# Mutations in a minibinder against a Bacillales flavodoxin-like protein

The target is a flavodoxin-like fold domain-containing protein from Bacillales.

Target sequence: MAFIFPLWWWHLPAMLKGYIDRVWNNGFAYGSNHLHHQHVLWVALAGVSKDQMKKRNYDEMITHLLNVGIADYCGVPNSKVEFLYETLDSHPGHYEMLLNQAYHLGLNYAKDH

Starting binder sequence: DDDDDDDDSDIAKAFLEGLLENFENSGPAIIVIAKSKKKGKGIVSLALVIDFSSFNGMSREEVLKKVSELIERARKELERQ

Computed backbone of the complex, before any changes:
Amino acid sequence: MAFIFPLWWWHLPAMLKGYIDRVWNNGFAYGSNHLHHQHVLWVALAGVSKDQMKKRNYDEMITHLLNVGIADYCGVPNSKVEFLYETLDSHPGHYEMLLNQAYHLGLNYAKDH
Amino acid sequence: DDDDDDDDSDIAKAFLEGLLENFENSGPAIIVIAKSKKKGKGIVSLALVIDFSSFNGMSREEVLKKVSELIERARKELERQ
């Protein structure tokens, strides 16, 4: 299972959060039941640089929320968060690097299964 | 001249292309593609949840076409609002 999304207000976008709230509910994803997926990958697209993200530990906070607060709580044993940075910078060299990084994230995820 | 495109959408498509290189139809995968458009127009949000369980038996190219159609349809719907 894999998610790719823009990071808005250091959090999941409303549409993704709404999906989780409505679908990953008690008796389906937690409580008397759990999710059956063995792996989840979260790819967060951040408009800021890596250094700006780390300055206030946003990367650690988001990683913990997704891996522990959501995935582990719902019984998914293997959860990983990956960040892509400066995604609003459309300079051609940087843009091509982002596309290549995203491609390899998908490729490596599929290969591990 | 295509710089008006959603960079997040292109990044999400590249991720999907990598994912599908070794896709085996082995189970459900959910991809949420949320798009924002920033070039002088303000922020336009697109979120799309794609459940790959509906794609069992499809070729890699058929899946890519289907996902691209879903993304484009969602983009057009947002622009109409």

All structures and outcomes described here are computed predictions, and none comes from an experiment.

## 1. A to L at position 14

A14, in the binder's first helix, rests against target L99. Changing it to leucine is predicted to leave binding about the same, so the starting design remains the running best. L14 reaches target Y103 as well as L99, but binder I11 loses target L98, and such losses may offset the added contact.

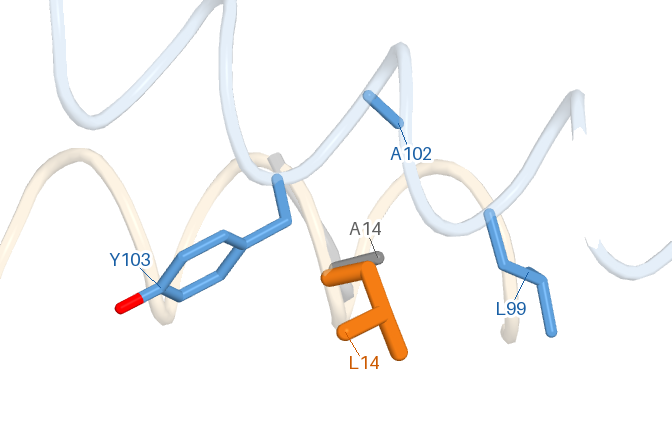
A to L at position 14 near target L99, A102 and Y103, with the old side chain gray, the new one orange and target residues blue. In every panel, a dashed line is a polar contact in that particular model; the text goes by what most predictions agree on, which may be fewer bonds.

## 2. S to E at position 36

S36, on the binder's first strand, only grazes target W8. With glutamate here, the modelled interaction is essentially unchanged, and serine stays. The longer side chain does lie against W8, but a charged group probably gains little from an aromatic surface.

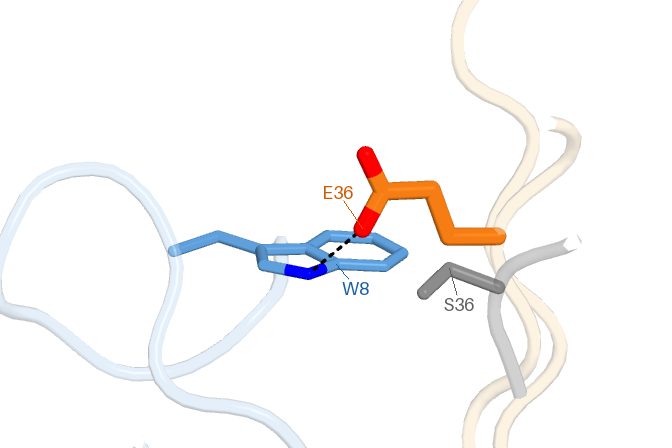
S to E at position 36, beside target W8.

## 3. E to Q at position 17

Binder E17 lies against target Y103 from the first helix. The glutamine variant scores level with the running best and is set aside. Q17 makes the same contact, which suggests that the negative charge matters little here.

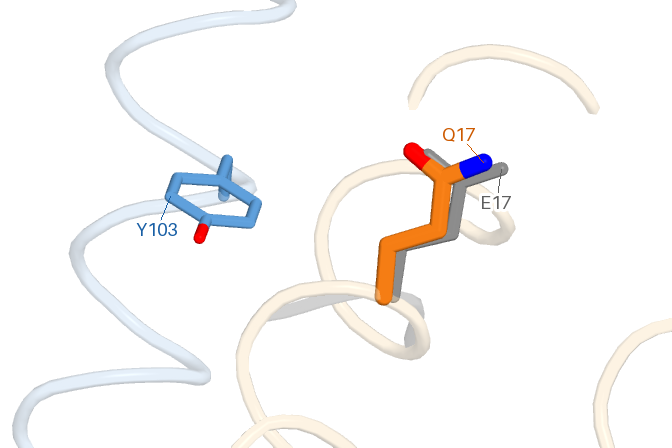
E to Q at position 17, beside target Y103.

## 4. D to L at position 7

D7, early in the binder's first helix, touches target Y95. The leucine variant is predicted to bind better and becomes the running best. L7 keeps Y95 and adds target L88 and S90, while binder P28 and I30 gain backbone hydrogen bonds to target A2 and I4, respectively. A nonpolar side chain likely suits this site because it can cover the tyrosine ring without the cost of stripping water from a charge.

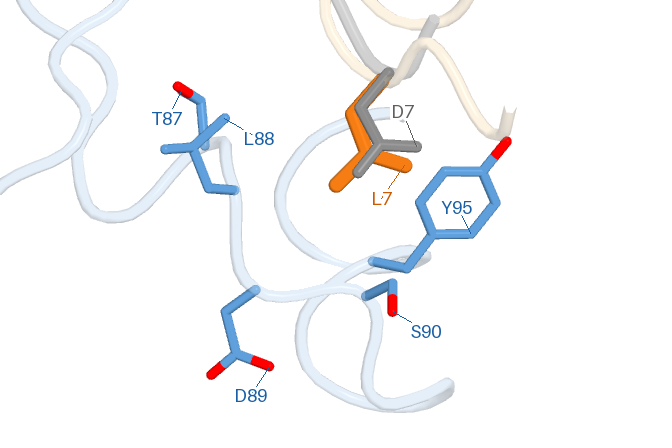
D to L at position 7, with target T87, L88, D89, S90 and Y95.

## 5. A to S at position 14

Binder A14, in contact with target L99, now becomes serine. The mutation is predicted to be harmless but brings no gain, and it is not kept. S14 stays against L99 and hydrogen-bonds to its backbone, a bond that may merely replace one the hydroxyl would make with water.

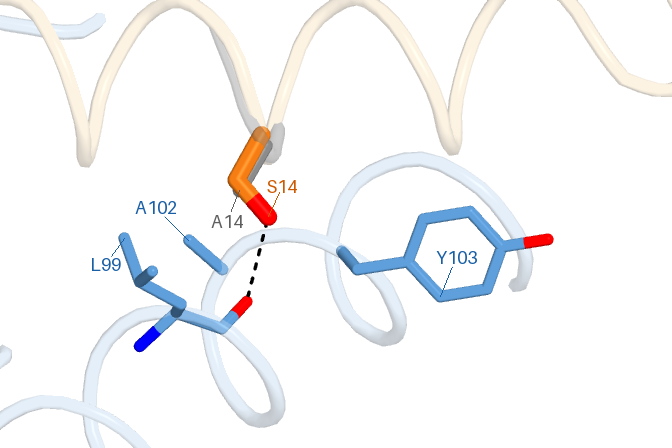
A to S at position 14, with target L99, A102 and Y103.

## 6. L to Y at position 19

L19 of the binder's first helix sits against target G106 and Y109. Tyrosine is predicted to bind about equally well, so leucine remains. The ring also reaches target A110, but binder N22 loses that same residue and binder P28 loses its backbone bond to target A2. The extra bulk seems to redistribute contacts without a net benefit.

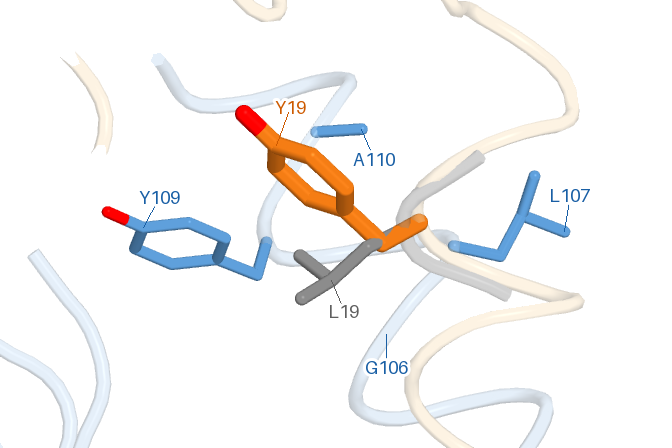
L to Y at position 19, with target G106, L107, Y109 and A110.

## 7. I to P at position 30

I30, in the binder's first strand, forms backbone hydrogen bonds with target A2 and I4, and its side chain meets target F3 and Y19. The proline variant scores about the same as the running best and is not adopted. In a shifted pose, P30 touches target M1 and H37 and bonds to A2 but no longer to I4. Proline has no backbone NH to donate, and the contacts do not explain why its effect is so small.

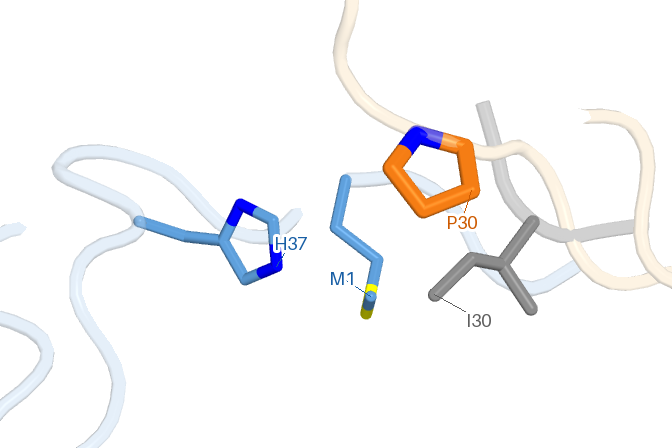
I to P at position 30, with the old binder overlaid on the new pose and target M1 and H37 shown.

## 8. D to F at position 8

D8 in the binder's first helix touches target L45. Phenylalanine makes no appreciable difference to predicted binding and is not carried forward. F8 adds target F5 and P6, but binder L7 loses target L88 and S90, and binder I11 loses target T87. The large ring may nudge the helix, trading one set of contacts for another.

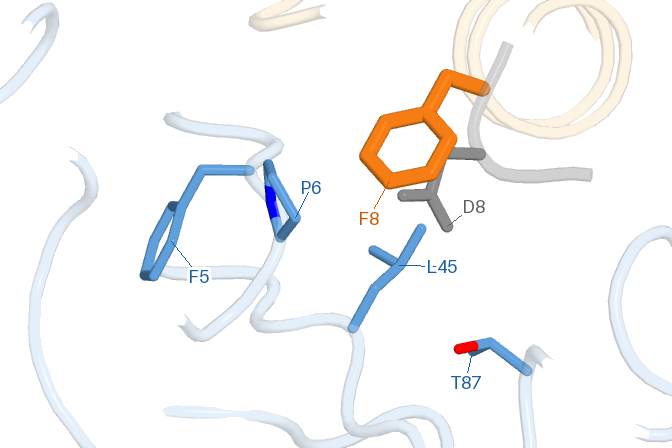
D to F at position 8, with target F5, P6, L45 and T87.

## 9. A to R at position 14

Arginine replaces binder A14, whose methyl group meets target L99. The modelled interaction gets neither stronger nor weaker, and alanine stays. R14 lies along target L99 and Y103, much as leucine does. Since small, polar, nonpolar and charged residues all fare alike, this position probably sits at the rim of the interface, where side chains can reach solvent.

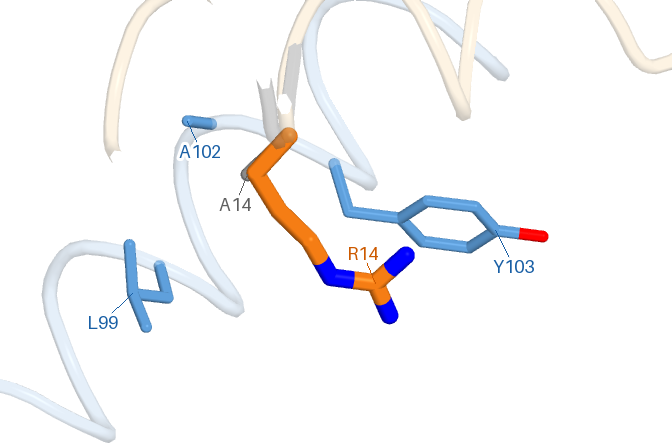
A to R at position 14, with target L99, A102 and Y103.

## 10. A to L at position 47

A47, on the binder's second strand, contacts only target M15. Leucine is predicted to boost binding, and this variant is the new running best. L47 spans target M15, L16 and Y19, a hydrophobic patch on a helix. The likely reason for the gain is that leucine buries nonpolar surface that alanine is too short to reach.

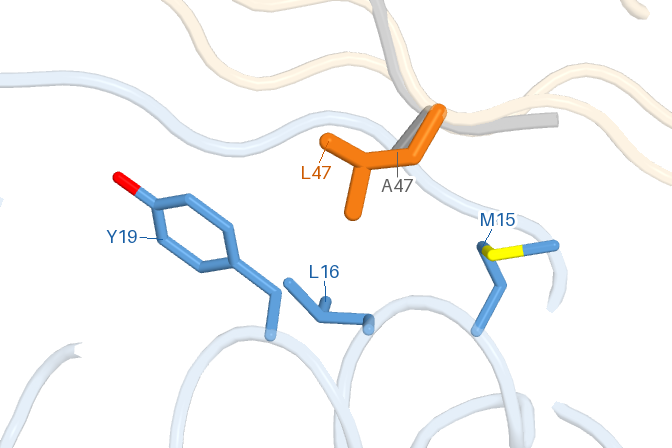
A to L at position 47, with target M15, L16 and Y19.

## 11. P to K at position 28

P28, on the binder's first strand, touches target M1 and H37 and has a backbone hydrogen bond to target A2. The lysine variant scores above the running best and takes its place. K28 retains M1 and the A2 bond, loses H37 and forms no salt bridge, so its contacts do not explain the improvement. One possibility is that removing proline's ring lets the backbone adopt a more regular strand geometry.

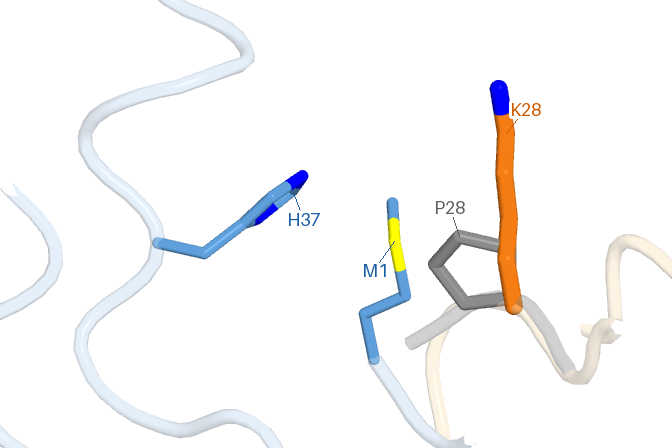
P to K at position 28, with target M1 and H37.

## 12. I to P at position 30

Proline is tried at position 30 in a binder that now carries L47 and K28. Here I30 contacts target M1, F3 and Y19 and pairs through its backbone with target A2 and I4. The variant is predicted to bind far worse and is discarded.

P30 only brushes M1 and A2, and binder V32 takes over the backbone bond to A2 from binder K28. This suggests that the strand slips out of register when it loses a hydrogen-bond donor. The same mutation is neutral in variant 7, so its cost appears to depend on the surrounding sequence, perhaps because the improved interface has more to lose.

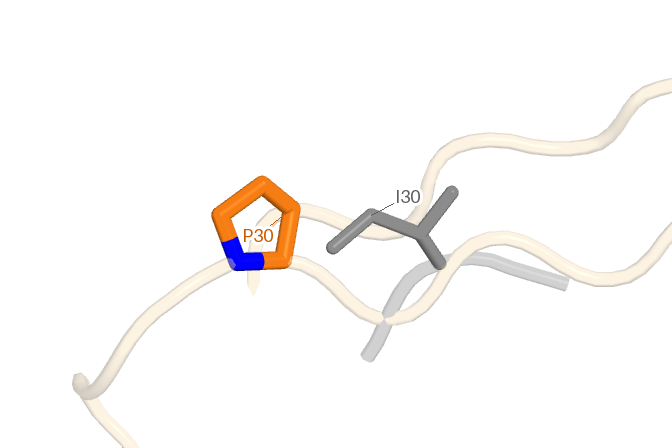
I to P at position 30, with the old binder overlaid on the new pose and no target residue near enough to draw.

## 13. A to V at position 29

A29, in the binder's first strand, makes only glancing contact with target A2. Valine is predicted to be helpful and joins the running best. V29 settles against target I4, which binder A12 ceases to touch, and farther away binder D4 gains a hydrogen bond to target S90. Branched at its beta carbon, valine favors a strand conformation and offers more nonpolar surface than alanine, and both properties may contribute.

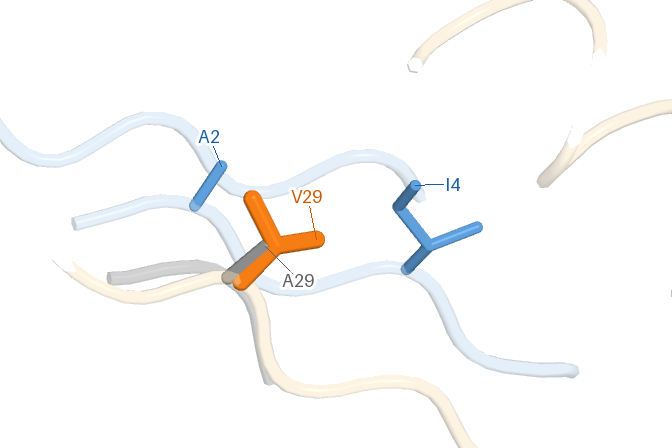
A to V at position 29, with target A2 and I4.

## 14. I to P at position 30

With V29 now beside it, binder I30 is again changed to proline. The isoleucine still meets target M1, F3 and Y19 and bonds to the backbone of target A2 and I4. The modelled interaction gets much weaker, and I30 is retained.

P30 keeps M1 and an A2 bond but loses F3, Y19 and I4. Once more, binder K28 lets go of A2 while binder V32 bonds to it. The neighboring valine apparently cannot hold the pairing in place against a proline.

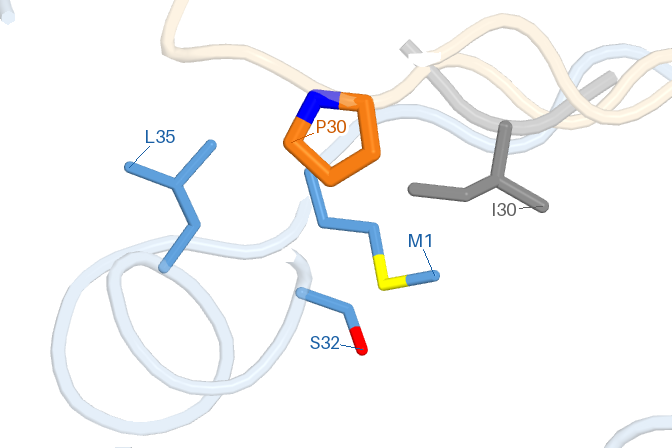
I to P at position 30, with the old binder overlaid on the new pose and target M1, S32 and L35 shown.

## 15. N to P at position 25

N25 lies in the loop between the binder's first helix and first strand and has no consistent contact with the target. Proline is predicted to be harmless here, though with no advantage it is not kept. P25 also stays clear of the target. A loop position outside the strand pairing can presumably spare its backbone NH.

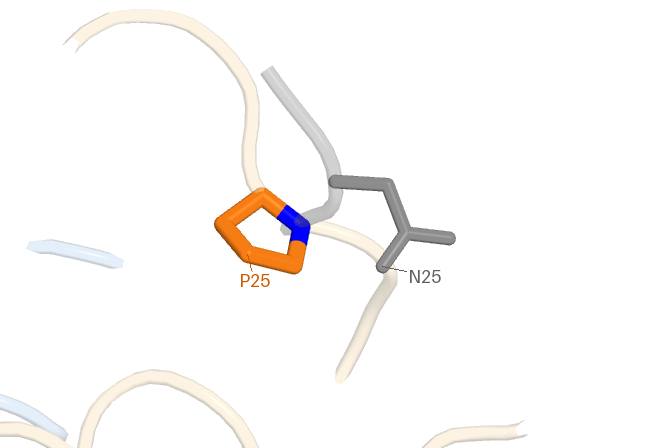
N to P at position 25, with no target residue near enough to draw.

## 16. I to V at position 30

This mutation shortens binder I30, which contacts target M1, F3 and Y19 and pairs with target A2 and I4. The variant scores on a par with the running best, which stays as it is. V30 gives up M1 but preserves F3, Y19 and the backbone bonds. In this design, an intact backbone and a branched nonpolar side chain seem to matter more than isoleucine's extra carbon.

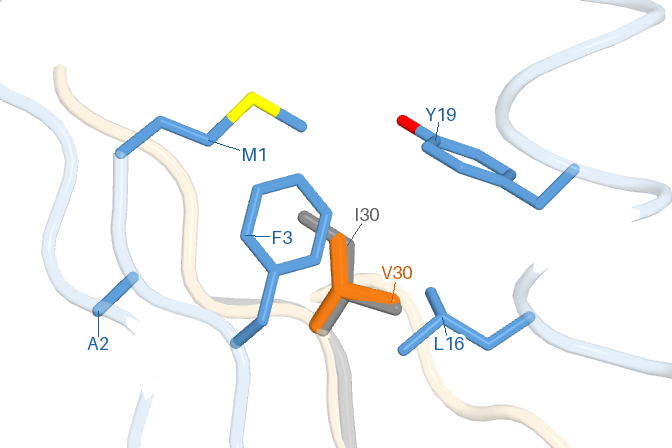
I to V at position 30, with target M1, A2, F3, L16 and Y19.

## 17. L to M at position 7

In the running best, binder L7 rests against target T87 and Y95. Predicted binding holds steady with methionine, so leucine is kept. M7 still covers Y95 and exchanges T87 for target S90 and L98. Together with variant 4, this suggests that the site rewards a medium-sized nonpolar residue without demanding an exact shape.

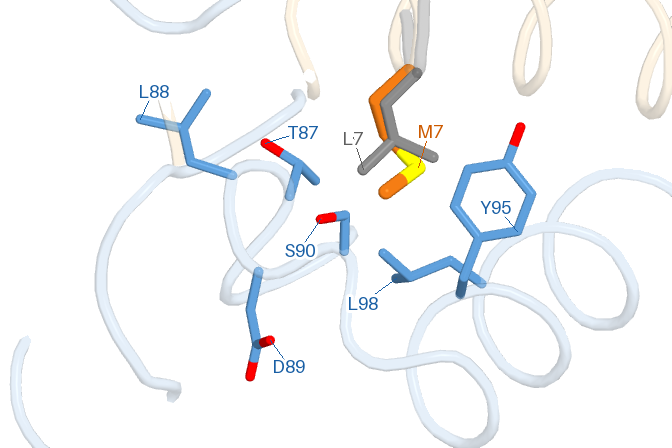
L to M at position 7, with target T87, L88, D89, S90, Y95 and L98.

## 18. G to M at position 18

G18, in the binder's first helix, lies in faint contact with target Y103, G106 and L107. Methionine is predicted to diminish binding sharply and is rejected. M18 presses against these same residues, while binder E21 loses both its hydrogen bond and its packing with Y103. Glycine probably lets the binder and target helices approach closely, and a long side chain wedged between them disturbs that fit.

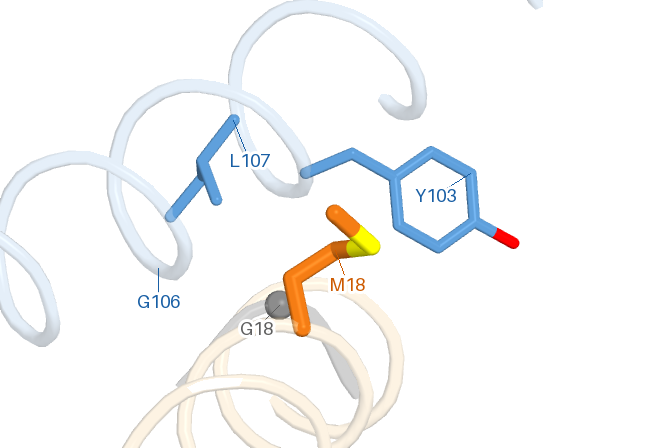
G to M at position 18, with target Y103, G106 and L107.

## The final design

The best design overall is variant 13, which combines D to L at position 7, P to K at position 28, A to V at position 29 and A to L at position 47. It is predicted to bind far better than the starting design, and its interface is modelled with confidence.

Final binder sequence: DDDDDDLDSDIAKAFLEGLLENFENSGKVIIVIAKSKKKGKGIVSLLLVIDFSSFNGMSREEVLKKVSELIERARKELERQ

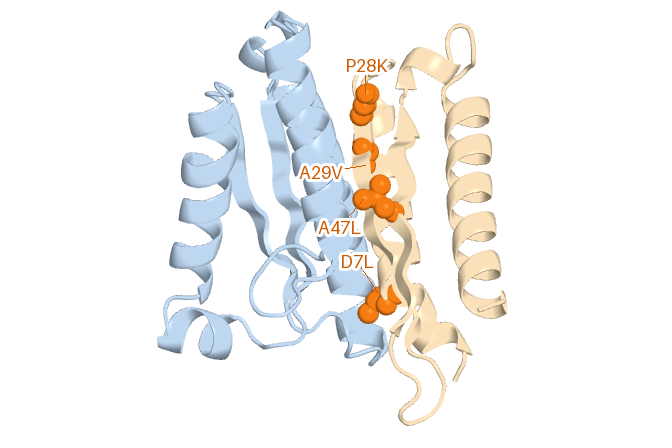
The whole final complex, with the target pale blue, the binder pale orange and side chains that differ from the start as orange spheres.

## What the target wants from a binder

The predictions favor a binder strand that pairs with the backbone of target A2 and I4, here through binder positions 28, 30 and 32. Branched nonpolar residues suit its middle: valine at 29 against target I4, and isoleucine or valine at 30 against target F3 and Y19. Lysine is preferred to proline at 28. On the binder's second strand, leucine at 47 covers target M15, L16 and Y19.

The binder's first helix carries the other part of the interface. Leucine or methionine at 7 suits target Y95, and glycine is favored over methionine at 18, opposite target G106 and L107. Binder I11 and F15 contact hydrophobic target residues, including L45 and L41, and binder D10 and E21 hydrogen-bond to target Y95 and Y103, although no variant tests these positions.

The models argue against proline in the paired strand of the improved designs, bulk at position 18 and aspartate at position 7. Binder positions 8, 14, 17, 19, 25 and 36 tolerate the mutations tried but gain nothing from them, so added contact alone is a poor guide to stronger predicted binding.